Mutating a nanobody against a cupin type-2 domain-containing protein

The target was a cupin type-2 domain-containing protein, possibly a single domain of it: MLVVDPEKLEWKQEEGWRKAVIHEEKLGDTAVQMDMLEVPAGAQIAPHHHKKRREFHFVVYSGGARLQIGERFFRPTAGQVFECEPGDTMGVVNDTHHALRLMVTKIGYDPKDLHPEPVQKKAEISAAGSALPEGNLRAD

The starting nanobody, numbered sequentially along its chain, was: QVQLVESGGGLVQAEGSLRLSCLVSGDVFSKGALGWYRQAPGKQREFVARITSDGSTRYADSVRGRFTISKDNSKKTLYLQMGSLQPEDTAVYYCRLLLEVRYWGQGTQVTVSS

The two are predicted to dock like this:
Amino acid sequence: MLVVDPEKLEWKQEEGWRKAVIHEEKLGDTAVQMDMLEVPAGAQIAPHHHKKRREFHFVVYSGGARLQIGERFFRPTAGQVFECEPGDTMGVVNDTHHALRLMVTKIGYDPKDLHPEPVQKKAEISAAGSALPEGNLRAD
Amino acid sequence: QVQLVESGGGLVQAEGSLRLSCLVSGDVFSKGALGWYRQAPGKQREFVARITSDGSTRYADSVRGRFTISKDNSKKTLYLQMGSLQPEDTAVYYCRLLLEVRYWGQGTQVTVSS
Repeated sequence: MLVVDPEKLEWKQEEGWRKAVIHEEKLGDTAVQMDMLEVPAGAQIAPHHHKKRREFHFVVYSGGARLQIGERFFRPTAGQVFECEPGDTMGVVNDTHHALRLMVTKIGYDPKDLHPEPVQKKAEISAAGSALPEGNLRAD
Repeated sequence: QVQLVESGGGLVQAEGSLRLSCLVSGDVFSKGALGWYRQAPGKQREFVARITSDGSTRYADSVRGRFTISKDNSKKTLYLQMGSLQPEDTAVYYCRLLLEVRYWGQGTQVTVSS
């Protein structure tokens, strides 16, 4: 059995966060990719969606970083698993002092299947920084 | 208890139209994104359309321009108006409500004959 050491993965820098491929395989016509993701304290993954791929996220560690799935927000803890179906908005805001690490399995992977969400505008208060958008949903 | 019940499926000829309905029980209809997914035999379930609580819509590329998602909050009902149907649209269609978990209906069969 192959043992994967996260310290030896090839990490790629994104906009304020990073990821590394753990495994990739093609099962018939379906591409499967497993990644490790890390979102440092204060960083984010911008809201986006996929139209074909499904994702399962396992929380390796978190200080309570905020995940968006659809119109709801969650603060996952280590050991929790989240599913992102195609069509659902997903994003991360790590407003904590701890890194968020996820292991993500992507079923139906296609690098072209990435659709950023439009920037949400809310009374132009973002320079002041603290108010949440109206209509946010929370999960306990 | 949250339940989703689809209706309106059936057999239709190519280029025909159908309207699917999904009645959502429980006091949760306006609290999350509603959507339609479909699964043909031997294929993975695929995204068709979704509508957010505030009415924003999103469509799979294969149905854009032919299908219209909508909802009626007073009737607690999600709709999918399907036009210009082709044999490739043949599938079981599921409605879905996204809250802290996903709620699925049992599905309704749509069969498009040539």

Every structure and binding outcome described here was predicted from a modelled interface, and none was measured.

Design 1. The mutations E100->Y and R102->Y greatly weakened predicted binding relative to the starting nanobody, the first incumbent. In the binder's CDR3, E100 had formed a salt bridge with target R72. Binder R102 had paired with target E83 and D88, hydrogen-bonded to the E83 backbone and rested against E85. Tyrosine has no charge to sustain such pairings, but the variant could not be placed reliably on the target, and neither mutation could be blamed alone.

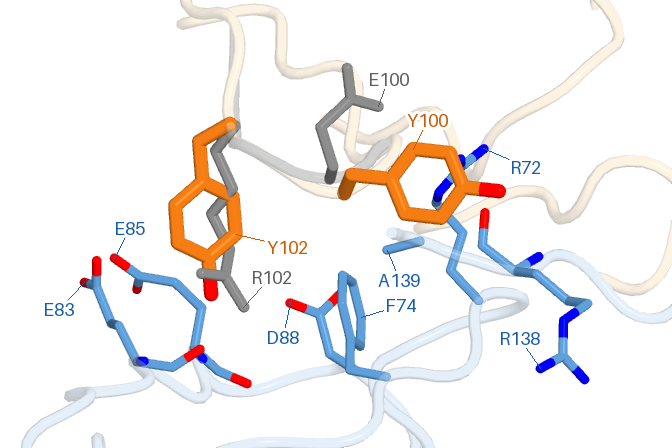
R102->Y and E100->Y overlaid on the incumbent's pose, with old side chains gray, new ones orange and target residues, including R72, E83, E85 and D88, blue. Dashes in these pictures mark polar contacts in a single prediction; only those that persist from model to model count as bonds in the text.

Design 2. The binder received G32->R and T52->K; predicted affinity fell far below the incumbent's. Binder G32 in CDR1 had grazed target E71, and T52 in CDR2 had packed against it. Positive charges beside a glutamate might seem complementary, yet no dependable binding mode emerged. The long side chains may have lacked room.

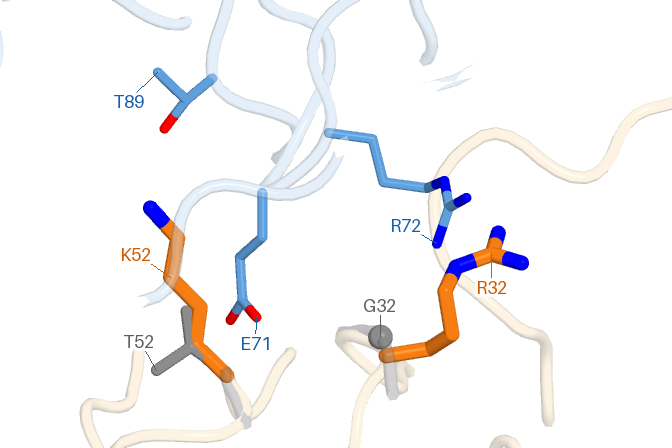
T52->K and G32->R overlaid on the incumbent's pose near target E71, R72 and T89.

Design 3. When T52->H and S53->T were introduced into the incumbent, predicted binding declined sharply. Both CDR2 residues had met target E71, with binder S53 hydrogen-bonding through its backbone and its side chain. Threonine keeps the hydroxyl but adds a methyl group, and histidine brings a ring. Crowding was plausible, though the modelled complex was too uncertain to show it.

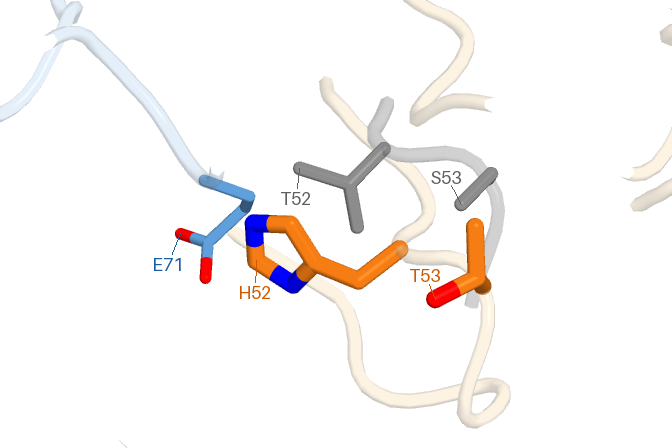
S53->T and T52->H beside target E71.

Design 4. Judged against the incumbent, the T52->I and E100->Y variant had a much looser predicted hold on the target. Isoleucine removed the hydroxyl from a binder residue lying against target E71, while tyrosine removed the charge that had paired with target R72. With no trustworthy placement of the variant, the cause stayed unresolved.

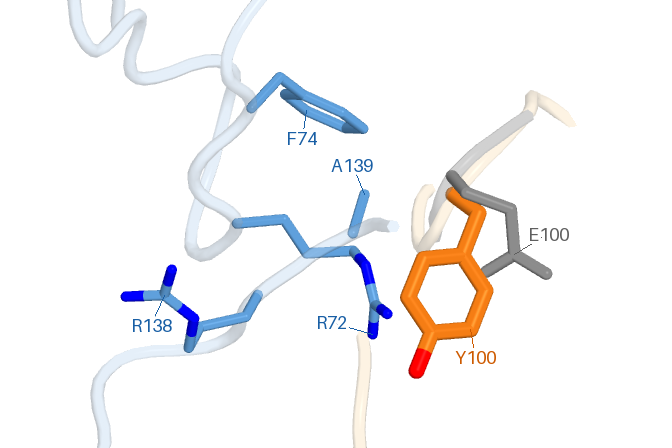
E100->Y overlaid on the incumbent's pose near target R72, F74, R138 and A139.

Design 5. With A33->V and L99->D, the binder was predicted to bind far more loosely. Binder A33 in CDR1 had only brushed target E71, and L99 in CDR3 had been in marginal contact with target R72 and F74. Valine added branching, and aspartate put a charge in place of a hydrophobic side chain. The variant found no convincing position, and such faint contacts did not explain so large a loss.

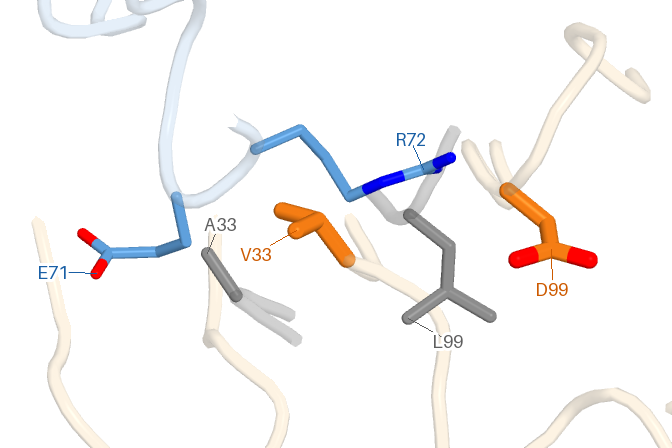
L99->D and A33->V near target E71 and R72.

Design 6. Carrying A33->Y and R50->G, the modelled complex appeared much less stable than the incumbent's. Binder A33 had lain at the edge of target E71, and R50 in CDR2 had lightly touched target G87 and T89. Adding a large ring at one site and deleting a long side chain at the other may have reshaped the binding face, but the new contacts could not be assigned.

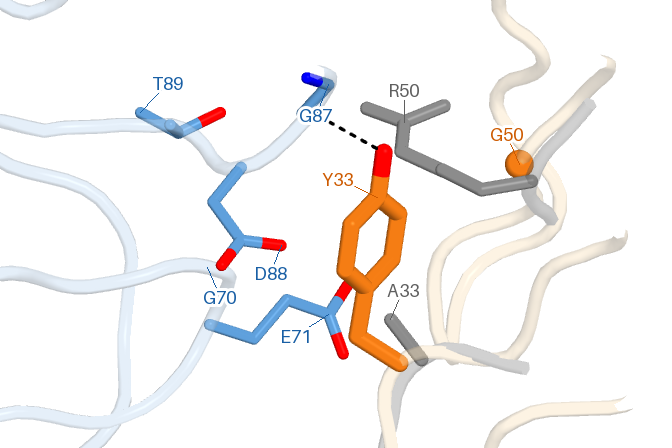
A33->Y and R50->G with target G70, E71, G87, D88 and T89.

Design 7. The mutations T52->I and L98->M severely weakened predicted binding. Binder T52 had sat against target E71, and L98 in CDR3 against target D88. Methionine is hydrophobic like leucine but unbranched and more flexible. No reliable complex formed in the model. Since design 4 had also contained T52->I, suspicion fell on that mutation, although it was never tested alone.

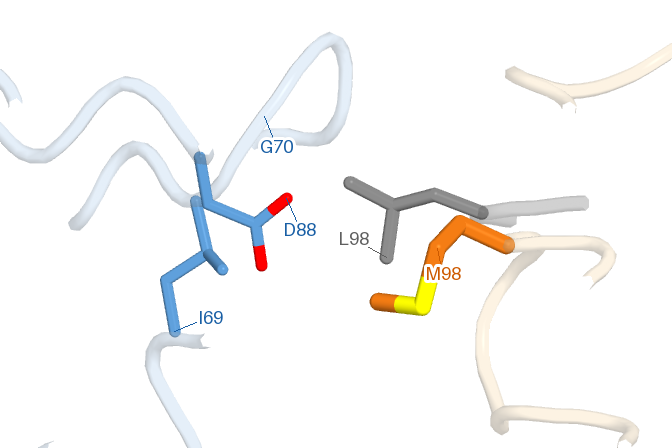
L98->M near target I69, G70 and D88.

Design 8. The binder received V101->T and R102->K; predicted affinity increased relative to the incumbent. Binder position 101 had no consistent target contact before or after. At binder position 102, lysine gave up arginine's links to target D88 and the E83 backbone, kept the E83 salt bridge, and now paired with E85 as well as lying against it. Elsewhere, the backbone of binder Y59 gained a hydrogen bond to target K51, and binder D54 was no longer close to the like-charged target E71. Lysine's compact charged tip may have suited this acidic patch, but credit belonged to the pair. Both mutations were carried forward in the new incumbent.

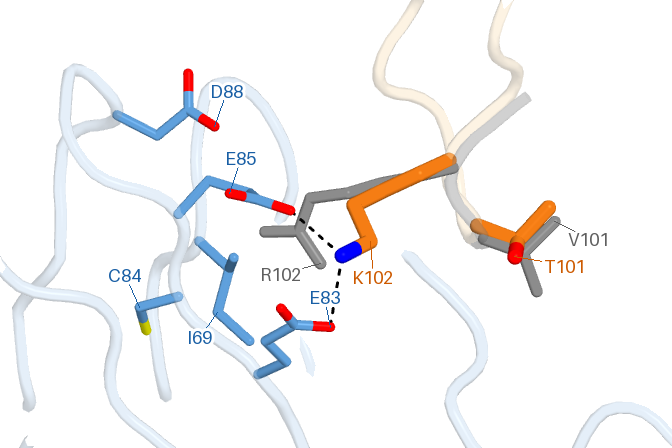
R102->K and V101->T with target I69, E83, C84, E85 and D88.

Design 9. When T52->E and R58->Q were introduced into the incumbent, predicted binding declined steeply. Binder R58 in CDR2 had packed against target H49 and G87, hydrogen-bonded to T89 and the G87 backbone, and formed a salt bridge with E117. Glutamine is shorter and neutral, while glutamate at binder position 52 risked repelling its neighbour, target E71. Either could have mattered, and the variant's placement was too doubtful to decide.

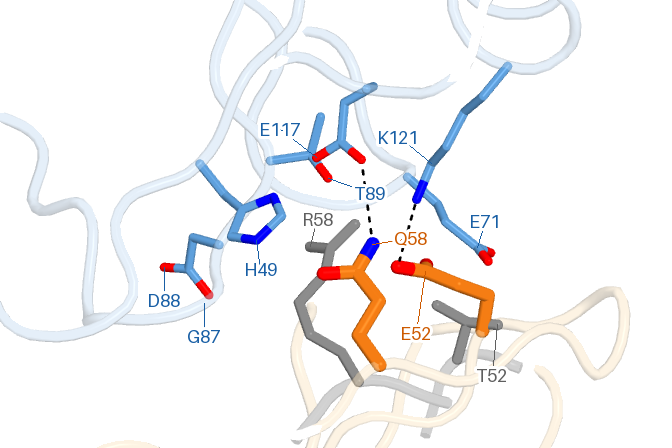
R58->Q and T52->E with target H49, E71, G87, T89 and E117.

Design 10. Judged against the incumbent, the T52->N and K102->L variant's predicted hold was far looser. Leucine could not reproduce the salt bridges from binder K102 to target E83 and E85, and asparagine changed the shape presented to target E71. The model settled on no credible arrangement. Losing the positive charge beside an acidic patch probably contributed.

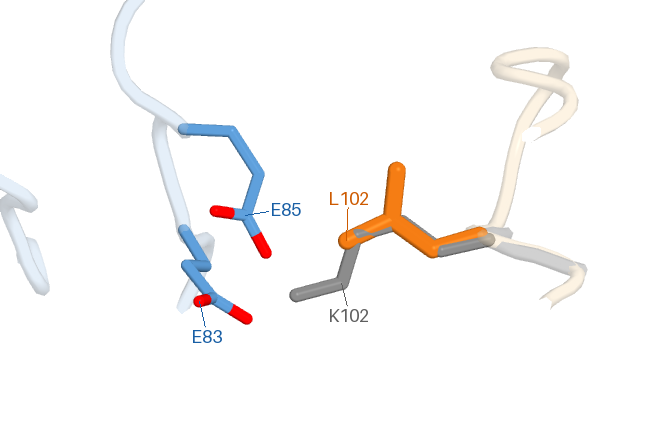
K102->L overlaid on the incumbent's pose beside target E83 and E85.

Design 11. With R58->Y and K102->R, the binder was predicted to bind more loosely than the incumbent. Binder Y58 packed against target H49 and P118, but offered E117 a hydrogen bond in place of a salt bridge and left G87 and T89, which binder R50 then engaged. Binder R102 paired with target E83, E85 and D88 and regained its bond to the E83 backbone. Meanwhile, a backbone hydrogen bond from binder A33 to target E71 disappeared. The added contacts apparently did not repay the losses.

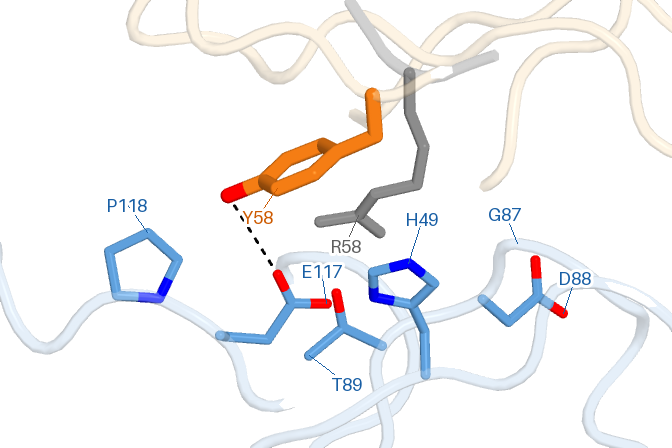
R58->Y among target H49, G87, T89, E117 and P118.

Design 12. Carrying T52->N and L98->Q, the modelled complex appeared far less stable than the incumbent's. Binder T52 and L98 had supplied packing against target E71 and D88, respectively. Amides can donate hydrogen bonds to carboxylates, but only with suitable geometry, and no well-defined complex emerged to show any. The original side chains may simply have fitted better.

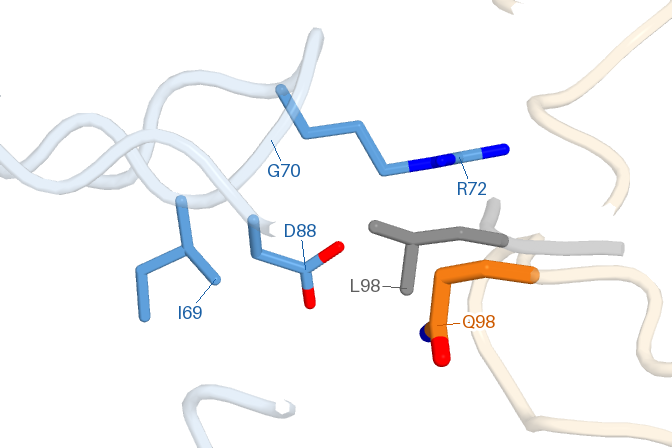
L98->Q near target I69, G70, R72 and D88.

Design 13. The mutations G32->Y and R50->S greatly weakened predicted binding. Binder G32 had skimmed target E71, and binder R50 had just reached target G87, D88 and T89. The variant's orientation was uncertain, and these slight contacts did not account for the outcome. Glycine permits backbone shapes that other residues resist, so an altered CDR1 loop was one possibility, as in design 2.

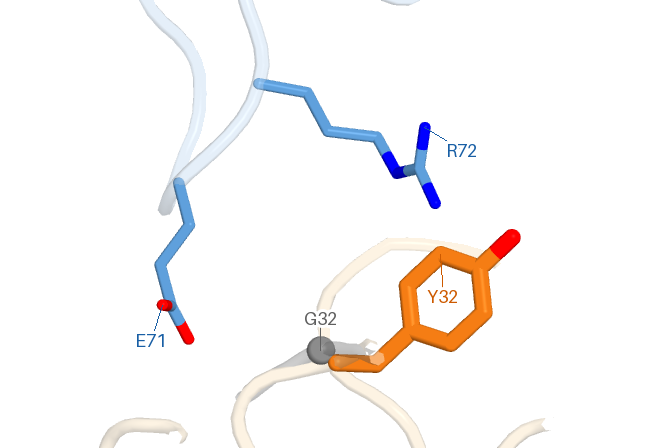
G32->Y overlaid on the incumbent's pose near target E71 and R72.

Design 14. The binder received R50->N and L99->F; predicted affinity decreased relative to the incumbent. Binder N50 turned a glancing contact into a hydrogen bond with the target's G87 backbone, and binder F99 lay against target R72 as leucine had. Binder R96 also gained a salt bridge with target E85. However, binder A33 lost its backbone hydrogen bond to target E71, and binder R58 lost its packing against target G87. These indirect losses may have outweighed the gains.

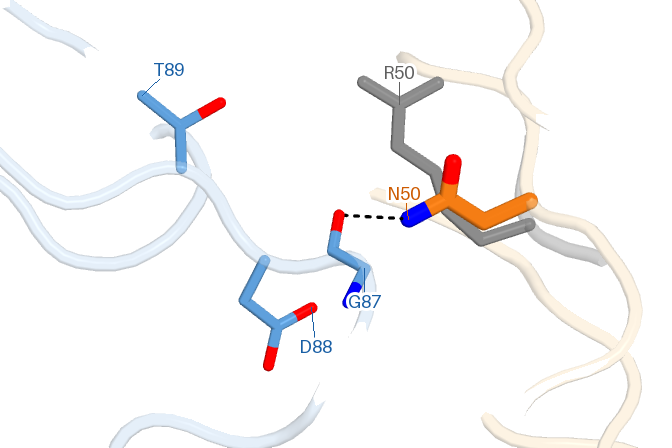
R50->N beside target G87, D88 and T89.

Design 15. When T52->V and K102->Q were introduced into the incumbent, predicted binding dropped a long way. Valine nearly matches the shape of the threonine that had met target E71, but lacks its hydroxyl. Glutamine is polar, but lacks the charge that had paired with target E83 and E85. The variant could not be positioned with confidence, suggesting that the hydroxyl, the charge or both mattered.

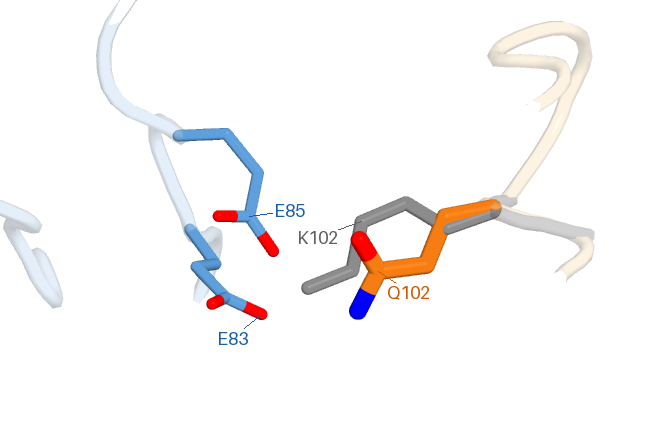
K102->Q overlaid on the incumbent's pose beside target E83 and E85.

Design 16. Judged against the incumbent, the A33->E and E100->Y variant had a firmer predicted hold. Binder E100 had by now only grazed target R72, whereas Y100 packed against target R72, F74, L132 and A139 and hydrogen-bonded to the P133 backbone. An aromatic ring with a hydroxyl plausibly suited this largely nonpolar patch. Binder A33 had bonded to target E71 through its own backbone; E33 bonded to the E71 backbone and packed against target G70 and E71. The backbone of binder K31 also gained a hydrogen bond to target R72. On the other hand, binder E33 sat near the like charges of target E71 and D88, binder D54 again approached E71, and binder L98 stopped packing against D88. Both mutations were carried forward in the new incumbent, their separate contributions unknown. In hindsight, the losses in designs 1 and 4 may have reflected the partners of E100->Y or the earlier background.

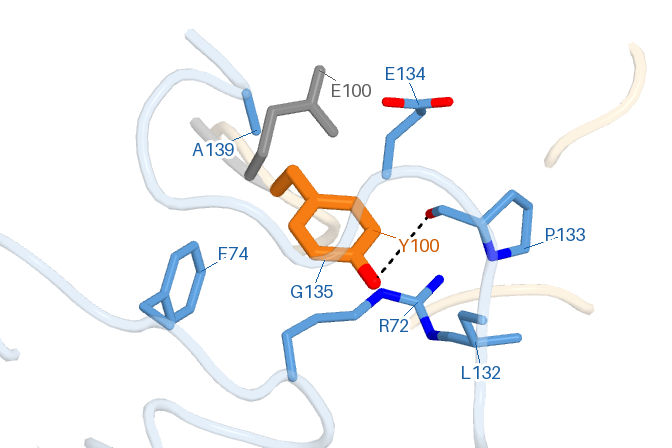
E100->Y among target R72, F74, L132, P133 and A139.

Design 17. With S53->R and R58->Y, the binder was predicted to bind much more loosely than the incumbent. Arginine replaced the small serine that had hydrogen-bonded to target E71, and tyrosine replaced the side chain linking target H49, G87, T89 and E117. No dependable binding mode remained. Because Y58 had allowed a defined complex in design 11, S53->R probably added to the damage, although the backgrounds differed.

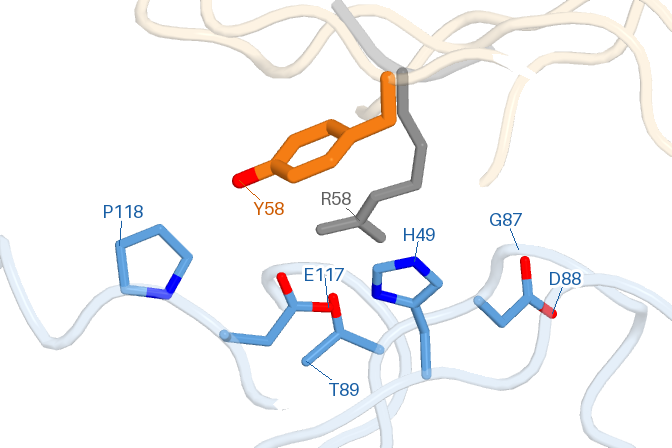
R58->Y with target H49, G87, T89, E117 and P118.

Design 18. Carrying R58->N and L99->G, the modelled complex appeared far less stable than the incumbent's. Binder N58 retained only the packing against target H49, losing arginine's hydrogen bonds and its salt bridge with target E117. Binder G99 brushed target R72, where leucine had brushed both R72 and F74, and binder E33 lost its bond to the target's E71 backbone. Binder R50 picked up hydrogen bonds to target G87 and T89, binder F47 met target K51, and some like charges moved apart, but this evidently did not compensate. The dismantled network at binder position 58 seemed the likeliest cause.

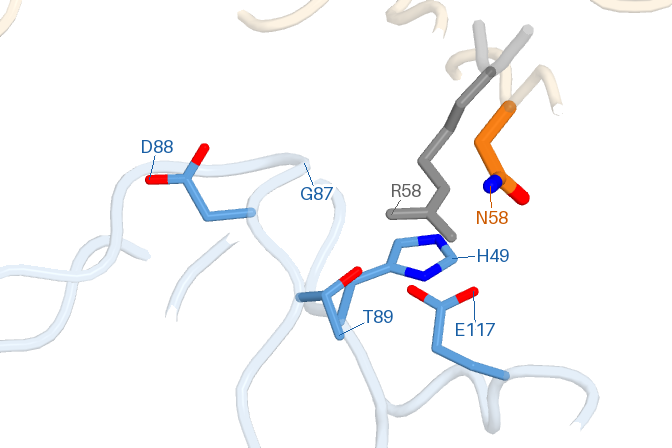
R58->N with target H49, G87, D88, T89 and E117.

The best overall was design 16, which combined A33->E, E100->Y, V101->T and R102->K. Its predicted binding was far better than the starting nanobody's, and its interface was modelled with moderate confidence.

Its sequence was: QVQLVESGGGLVQAEGSLRLSCLVSGDVFSKGELGWYRQAPGKQREFVARITSDGSTRYADSVRGRFTISKDNSKKTLYLQMGSLQPEDTAVYYCRLLLYTKYWGQGTQVTVSS

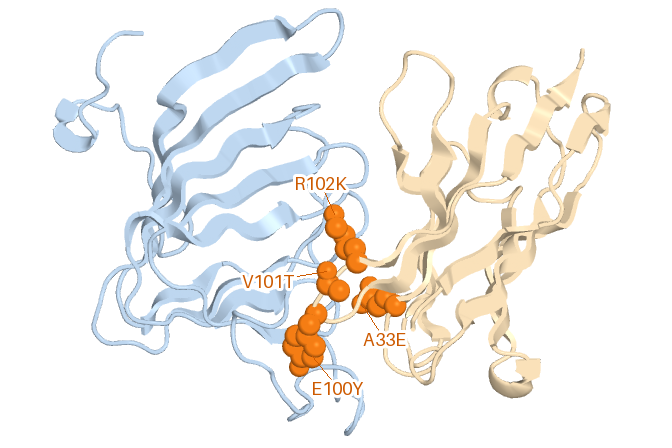
The whole final complex, with the target pale blue, the binder pale orange and the side chains that differ from the start as orange spheres.

Because mutations always came in pairs, the preferences of single positions remained inferences. In CDR3, the predictions favored a positive residue at binder position 102 facing target E83 and E85, best as lysine alongside T101. They also favored tyrosine at binder position 100 against target R72, F74, L132 and A139, together with glutamate at binder position 33 against target G70 and E71. In CDR2, they favored arginine at position 58, long and charged enough to span target H49, G87, T89 and E117, and a small serine at position 53 bonding to target E71.

Unchanged residues carried the rest of the modelled interface. Binder Y37 hydrogen-bonded to the target's P86 backbone, and binder F47 covered target P86 and G87. Binder R45, D61 and R96 formed salt bridges with target E85, K51 and D88, respectively.

The predictions argued against neutral residues at binder positions 58 and 102, against bulk at 32 and 53, and against replacing T52, since every design that did so fared far worse. Designs altering binder R50, L98 or L99 also lost ground, so a light contact did not mean that a position was free to change.